The surface that this binder covers on its target, a bacterial DUF6036 domain-containing protein, is built from helices, strands and loops, and it mixes leucines, isoleucines and aromatic rings with scattered charges. The binder is a helical miniprotein of 93 residues. All structures and outcomes described here are model predictions, and none comes from an experiment.

Target sequence: MIDLLCAAAAVEAVCKEHGWRHCFIGGLALQRWGEVRFTKDADVTVFTGYGDEMSFIEPLLDRFKSRIADAANFAEQRRILLLESDESVGIDVALGALPFEEGMVERATQFTFPPDVLLTTCSAEDLVITKTFSGRGQDWIDVERIIVRQQDKLDWPLIKAELKDLLPLKDAEDHLDELLQLREQVDNYDD

Starting binder: SNFEDLSPLVKQALTILKEMLEKIKAGTLSEEEKKRKREEVKALLKQMTLDDMFELLNELIKNPELSRTFPGVGLPAMQGRDKAVEEALEENQ

Backbone model:
Amino acid sequence: MIDLLCAAAAVEAVCKEHGWRHCFIGGLALQRWGEVRFTKDADVTVFTGYGDEMSFIEPLLDRFKSRIADAANFAEQRRILLLESDESVGIDVALGALPFEEGMVERATQFTFPPDVLLTTCSAEDLVITKTFSGRGQDWIDVERIIVRQQDKLDWPLIKAELKDLLPLKDAEDHLDELLQLREQVDNYDD
Amino acid sequence: SNFEDLSPLVKQALTILKEMLEKIKAGTLSEEEKKRKREEVKALLKQMTLDDMFELLNELIKNPELSRTFPGVGLPAMQGRDKAVEEALEENQ
């Protein structure tokens, strides 16, 4: 955990130095909004847009080692930059350019991870949206724990609207039904 | 980017999205036709390889109006990043 937070803090510092819109996702966001589970890598989205990706890639490769050969070319082709921190923690940088990704970084907020590490993470709503879209078994466990902790704080109109646009893309409209059923189940836990 | 060099599935999907955009701008896209065209794009997405999905993603990024005709249409390619990462790390072993 300490090495993960040190790696994330180093990424946060680069993003702030350059004025980049970004947010941590995945395991760090889950630690903030849900229940902590083991995660090996720091996952971050940096909103680069299109056409100037190298202006983001170069400073990141100056600061961090690459985990693969030809990491810059891989990042331009697949929009993920695979880095390693000084602590040998994996760092996965998604190069964001889509409207959903812009919304995600715009909704991002800061959180202080104990003892004193300040990081910018995605919103609880965007974490629920992305996990519901994926719909793997562990994702449902994670979503349940987010719903339990956040309860009525979640912007359900936003979650439903986004998922109605996204889920048809993979024939997963039933994921929204499953999410709403899970919400109803969690609401009944207080009984 | 050269349209003729794109994979056939990517070209077909982009063609449908471009037709939708033209009809939206003309005010002639009905809700029924929108649903039908989105189903056609969805069927193409299911046939795409990982390379096809990233090719489509990059074209949508270049032309963001197209992604607004079908919000999130590039998101399946973004979720394919985990598999692309796994393959790249194995190749560097």

At the outset, binder helix 2 sets K42 and K46 against target D171, and helix 3 lies across target Y50, R78, R79 and L98. Helix 5 stretches from target L166, L169 and F133, past E101, to I80, L82, F74 and I68. Each variant is made from and compared with the reference, meaning the best design so far, which at first is the starting binder.

Where Q79H is made, in helix 5, the binder's predicted affinity slips. The glutamine rests against target F133 and hydrogen bonds to S134, whereas the histidine variant cannot be placed reliably on the target. A shorter, stiffer side chain may fail to reproduce that fit, though there are no new contacts to check this against.

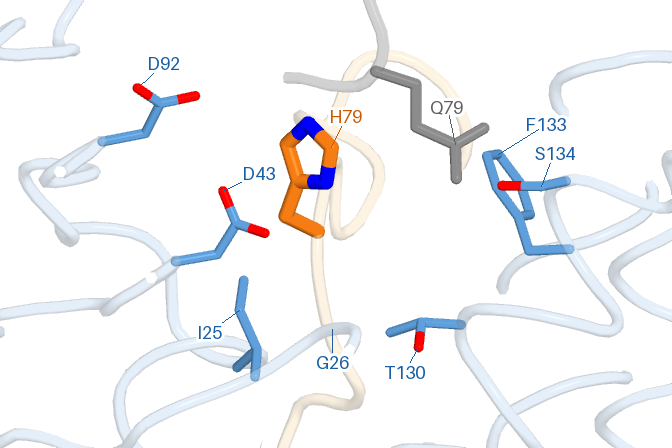
Q79H overlaid on the reference pose, with the old side chain gray, the new one orange, and target residues including T130, F133 and S134 blue. Here and below, any dashes link polar atoms that lie close in one sampled model; the description keeps to bonds found in a majority of the models.

Once L45I is made, in helix 2, the modelled interaction with the target is severely undermined. The leucine only grazes target L169, yet with isoleucine no dependable complex emerges. So light a contact does not explain so large a loss. Branching next to the backbone may disturb the helix or its packing within the binder.

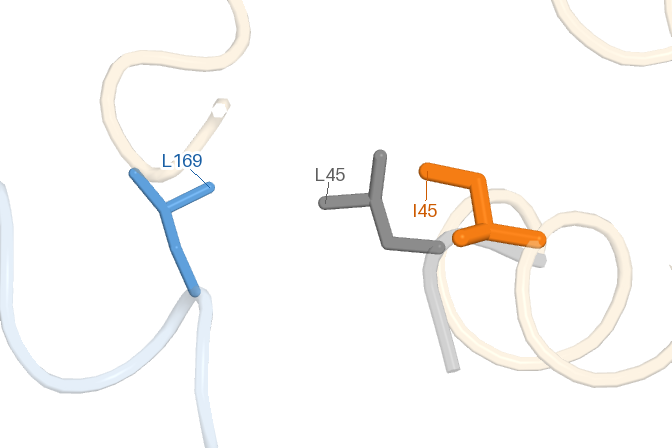
L45I overlaid on the reference pose, beside target L169.

Our calculations indicate that K83E, in helix 5, disfavors complex formation. The lysine has no lasting contact with the target, and the variant's placement is uncertain, so contacts offer no explanation. Reversing the charge might act through longer-range electrostatics or through the binder's own stability.

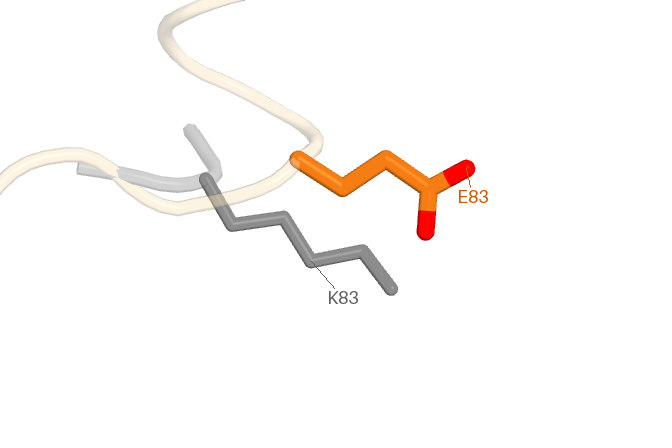
K83E, with no target residue near enough to be drawn.

Where R81A is made, also in helix 5, predicted affinity falls sharply. The arginine forms a salt bridge with target E101, despite lying near the positive charge of target R79. Alanine offers neither the reach nor the charge, and the variant has no well-defined binding position. The bridge is plausibly worth more than the nearby repulsion costs. The starting binder remains the reference.

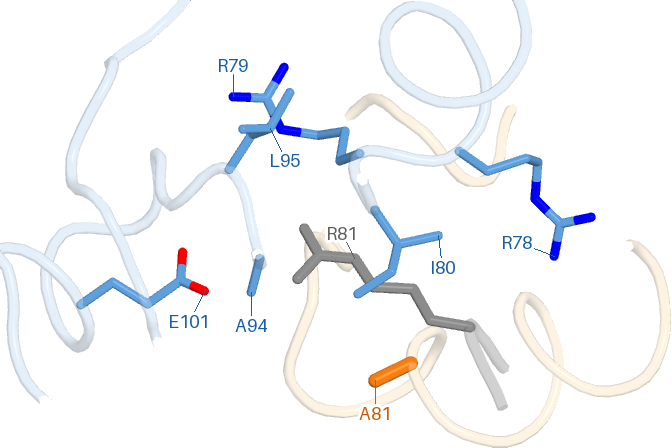
R81A among target R78, R79, I80, A94, L95 and E101.

Once R38M+G72A is made, the computed interaction is greatly strengthened. In helix 2, an arginine with no steady partner becomes a methionine that lies against target L169. In helix 5, a glycine that only brushes target L166 and L169 becomes an alanine that packs against both. Binder L45 also settles onto L169 and binder L57 onto target R79, while binder F70 leaves L169.

Both changes bring nonpolar surface to a leucine patch, and alanine generally supports a helix better than glycine does. Because they arrive together, neither can be credited alone. Both are carried forward in the new reference.

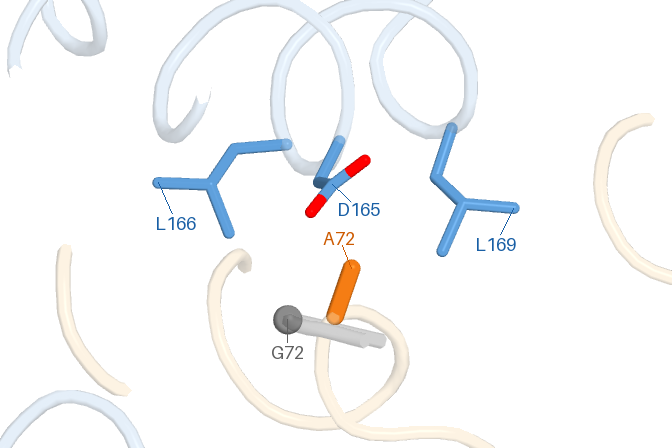
G72A beside target D165, L166 and L169.

Our calculations indicate that M78R, in helix 5, disfavors complex formation. The methionine leans on target E101. The arginine makes a salt bridge to that residue and a hydrogen bond to the backbone of target L95, but it also brings a positive charge close to target R79. With binder R81 already paired to E101, repulsion and the cost of shedding water may outweigh the new polar contacts.

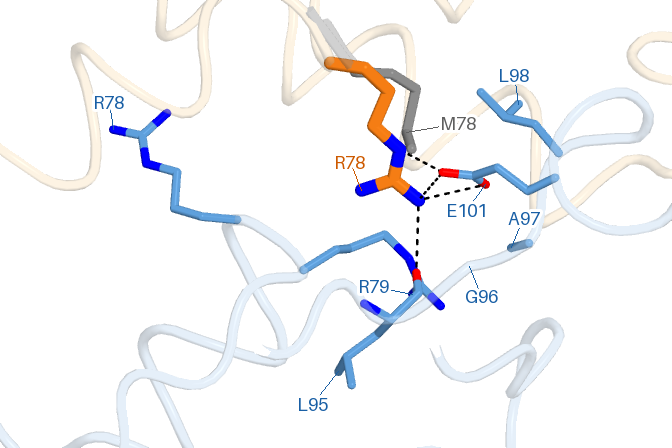
M78R with target R79, L95, L98, E101 and their neighbors.

Where A72E is made, the binder's expected affinity slips. Glutamate still touches target L166 and L169, and binder K42 gains a hydrogen bond to the backbone of target P168. The likely difficulty is chemical, since a carboxylate now sits against two leucines and near the acidic target D165.

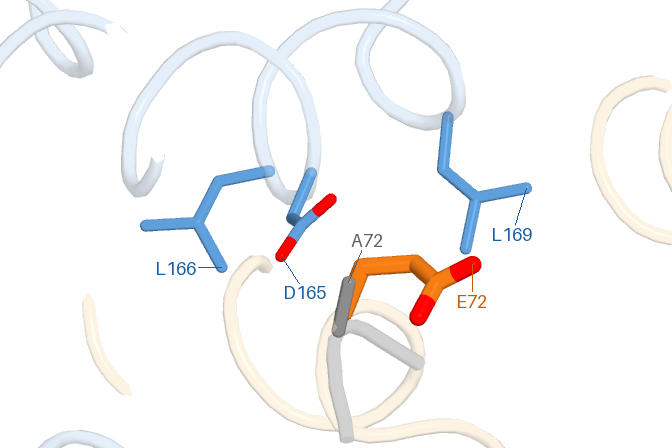
A72E next to target D165, L166 and L169.

Once M38A is made, the predicted interaction is badly undermined. Shortening the side chain removes the atoms that reach target L169, and the binder no longer takes up a reliable position. This suggests that the methionine's length matters in the reference, although it does not tell us how much of the earlier gain comes from replacing arginine.

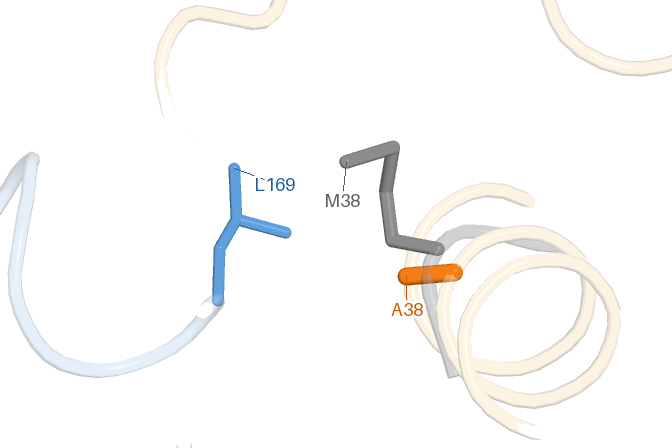
M38A overlaid on the reference pose, near target L169.

Our calculations indicate that A72N+A88F, both in helix 5, strongly disfavors complex formation. Asparagine keeps the alanine's contact with target L166 but loses L169, while phenylalanine adds target I68 to the existing contact with F74. Binder L45 and V73 also come off L169, binder N92 stops packing against I68, and binder D82 approaches the like charge of target D92. A polar group on the leucine patch, a bulky ring that shifts the helix, or both could be responsible.

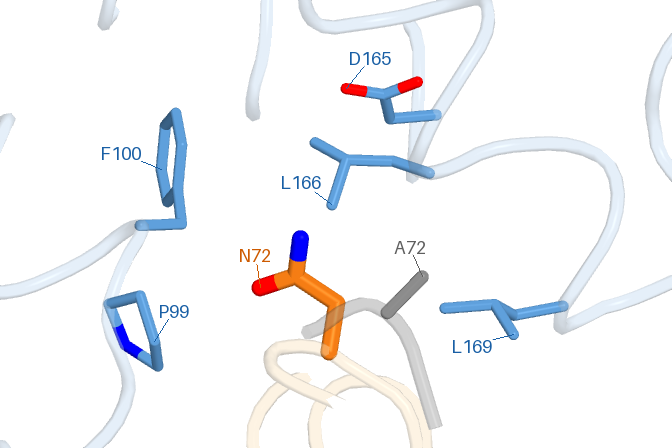
A72N with target P99, F100, D165, L166 and L169.

Where F54H is made, in helix 3, modelled affinity drops steeply. Either ring lies against target R78, but three contacts disappear elsewhere: binder L45 with target L169, binder L57 with target R79, and the hydrogen bond from binder N58 to the backbone of target Q77. Phenylalanine's larger, less polar face is probably the better partner for the arginine, and it may help seat the surrounding interface.

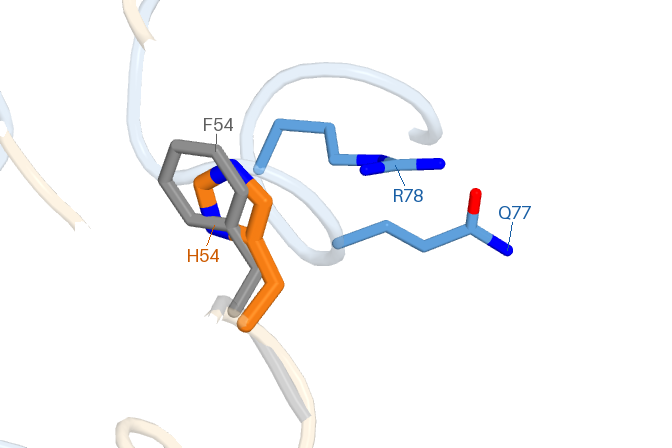
F54H beside target Q77 and R78.

Once R81F is made, the computed interaction is undermined. In the current reference, the arginine bridges to target E101, hydrogen bonds to the backbone of target R79 and touches A94. Phenylalanine trades all of this for packing against target I80, while binder N92 gains contact with target A69. Taken with R81A, this suggests that the position depends on arginine's polar interactions, which bulk does not fully replace.

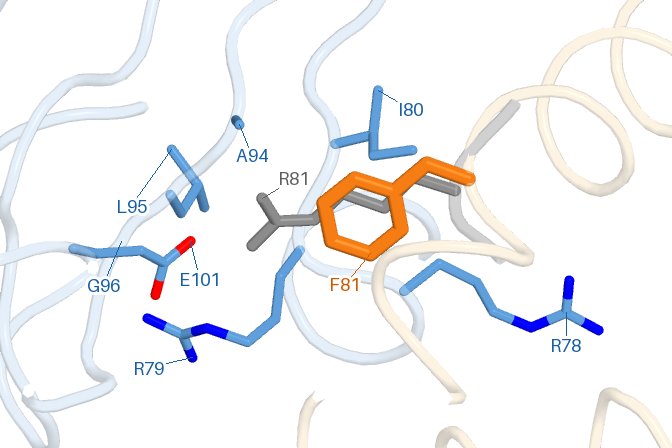
R81F among target residues including R79, I80, A94 and E101.

Our calculations indicate that P76T, in helix 5, favors complex formation. Proline has no steady contact here, threonine only skims target F133 and L169, and binder L57 loses its contact with target R79, so the contacts hardly account for the gain. Replacing a proline restores a backbone NH, which may let the helix adopt a better shape. The reference now carries R38M+G72A+P76T.

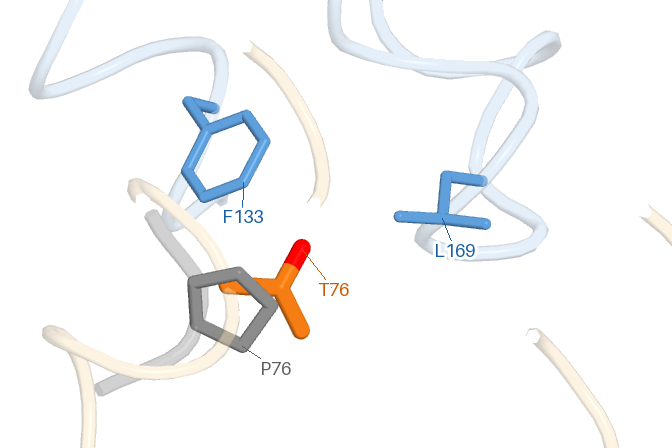
P76T near target F133 and L169.

Where V85L is made, further along helix 5, predicted affinity slips. Both side chains pack against target I80 and L82, but the variant loses the hydrogen bond from binder N92 to the backbone of target A69. The longer leucine may nudge the end of the helix out of place.

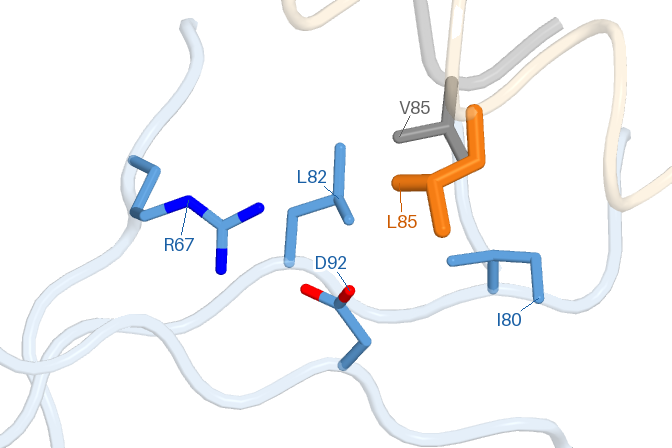
V85L with target R67, I80, L82 and D92.

Once Q79H+V85L is made, the modelled interaction is weakened. Histidine keeps the glutamine's contact with target F133, but the leucine now only grazes target I80 and no longer packs against L82. The hydrogen bond from binder N92 to target A69 is again lost. Each change has been unfavorable alone, Q79H in the starting binder, and pairing them brings no rescue.

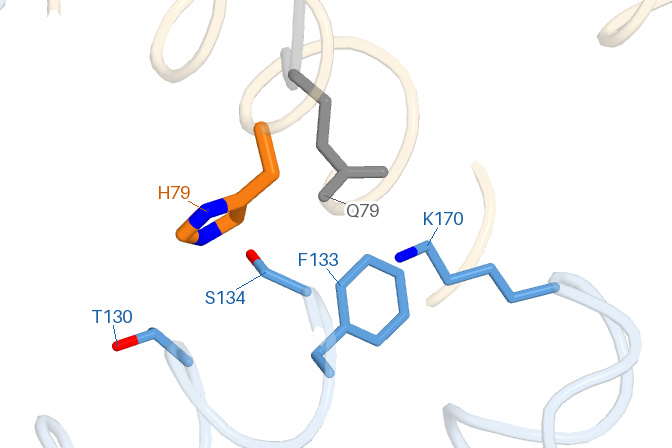
Q79H with target T130, F133, S134 and K170.

Our calculations indicate that K46M+A84Y disfavors complex formation. In helix 2, methionine gives up the lysine's salt bridge to target D171 and finds no other partner. In helix 5, tyrosine packs against target R78, where alanine only brushes F74 and R78. The lost bridge is a plausible cause, but a poor fit of the tyrosine cannot be excluded.

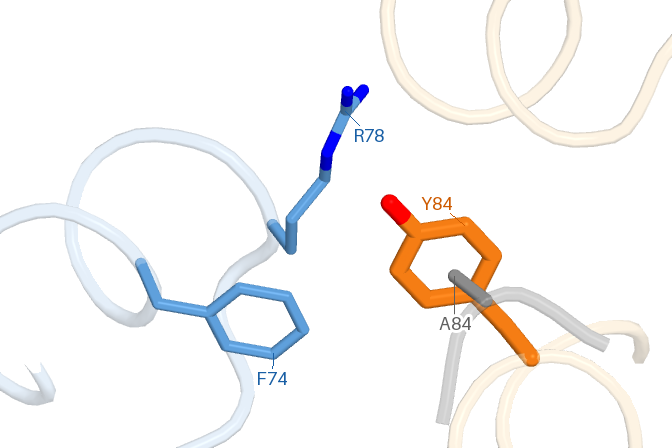
A84Y beside target F74 and R78.

Where A88V is made, the binder's predicted affinity is roughly preserved. Valine reaches target I68 as well as F74, and binder A84 closes onto target R78, while binder N58 loses its hydrogen bond to the backbone of target Q77. The gains and the loss may offset one another, and the reference keeps its alanine.

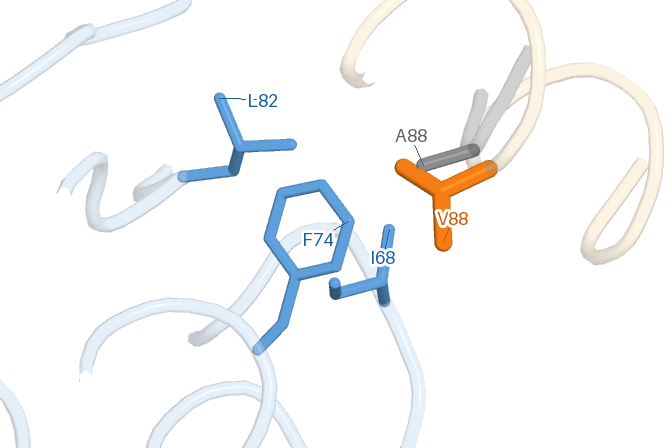
A88V with target I68, F74 and L82.

The best design overall is R38M+G72A+P76T, which is predicted to bind far better than the starting binder and has a confidently modelled interface.

Final binder: SNFEDLSPLVKQALTILKEMLEKIKAGTLSEEEKKRKMEEVKALLKQMTLDDMFELLNELIKNPELSRTFPAVGLTAMQGRDKAVEEALEENQ

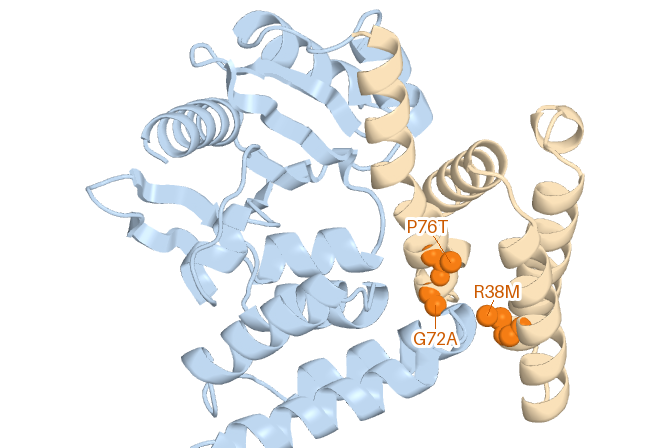
The final complex, with the target pale blue, the binder pale orange, and the side chains changed by R38M+G72A+P76T as orange spheres.

For this target, the predictions favor nonpolar cover over its L166 and L169, supplied by binder L45, A72, V73 and L75. Alanine suits binder position 72 better than glutamate, and leucine suits 45 far better than isoleucine. Methionine is strongly preferred to alanine at 38, although its contact with L169 is not among the steady ones in the final model. At 76, threonine is favored over proline, possibly for the sake of the backbone.

Across the rest of the site, the predictions favor an arginine at binder position 81 to pair with target E101, a phenylalanine at 54 against target R78, a methionine at 78 beside target L98 and E101, and a glutamine at 79 against target F133. Valine at 85 fits target I80 and L82, and position 88 accepts alanine or valine against target F74. The best design also retains salt bridges from binder K42 and K46 to target D171 and from binder D51 to target R78, though none is tested in isolation.

The calculations argue against putting charge on the leucine patch, adding a second arginine near target R79, shortening binder M38 or R81 to alanine, lengthening V85, and reversing the charge of K83. They also caution against judging a change by the contacts it adds, since a side chain can touch more of the target and still lower the predicted affinity.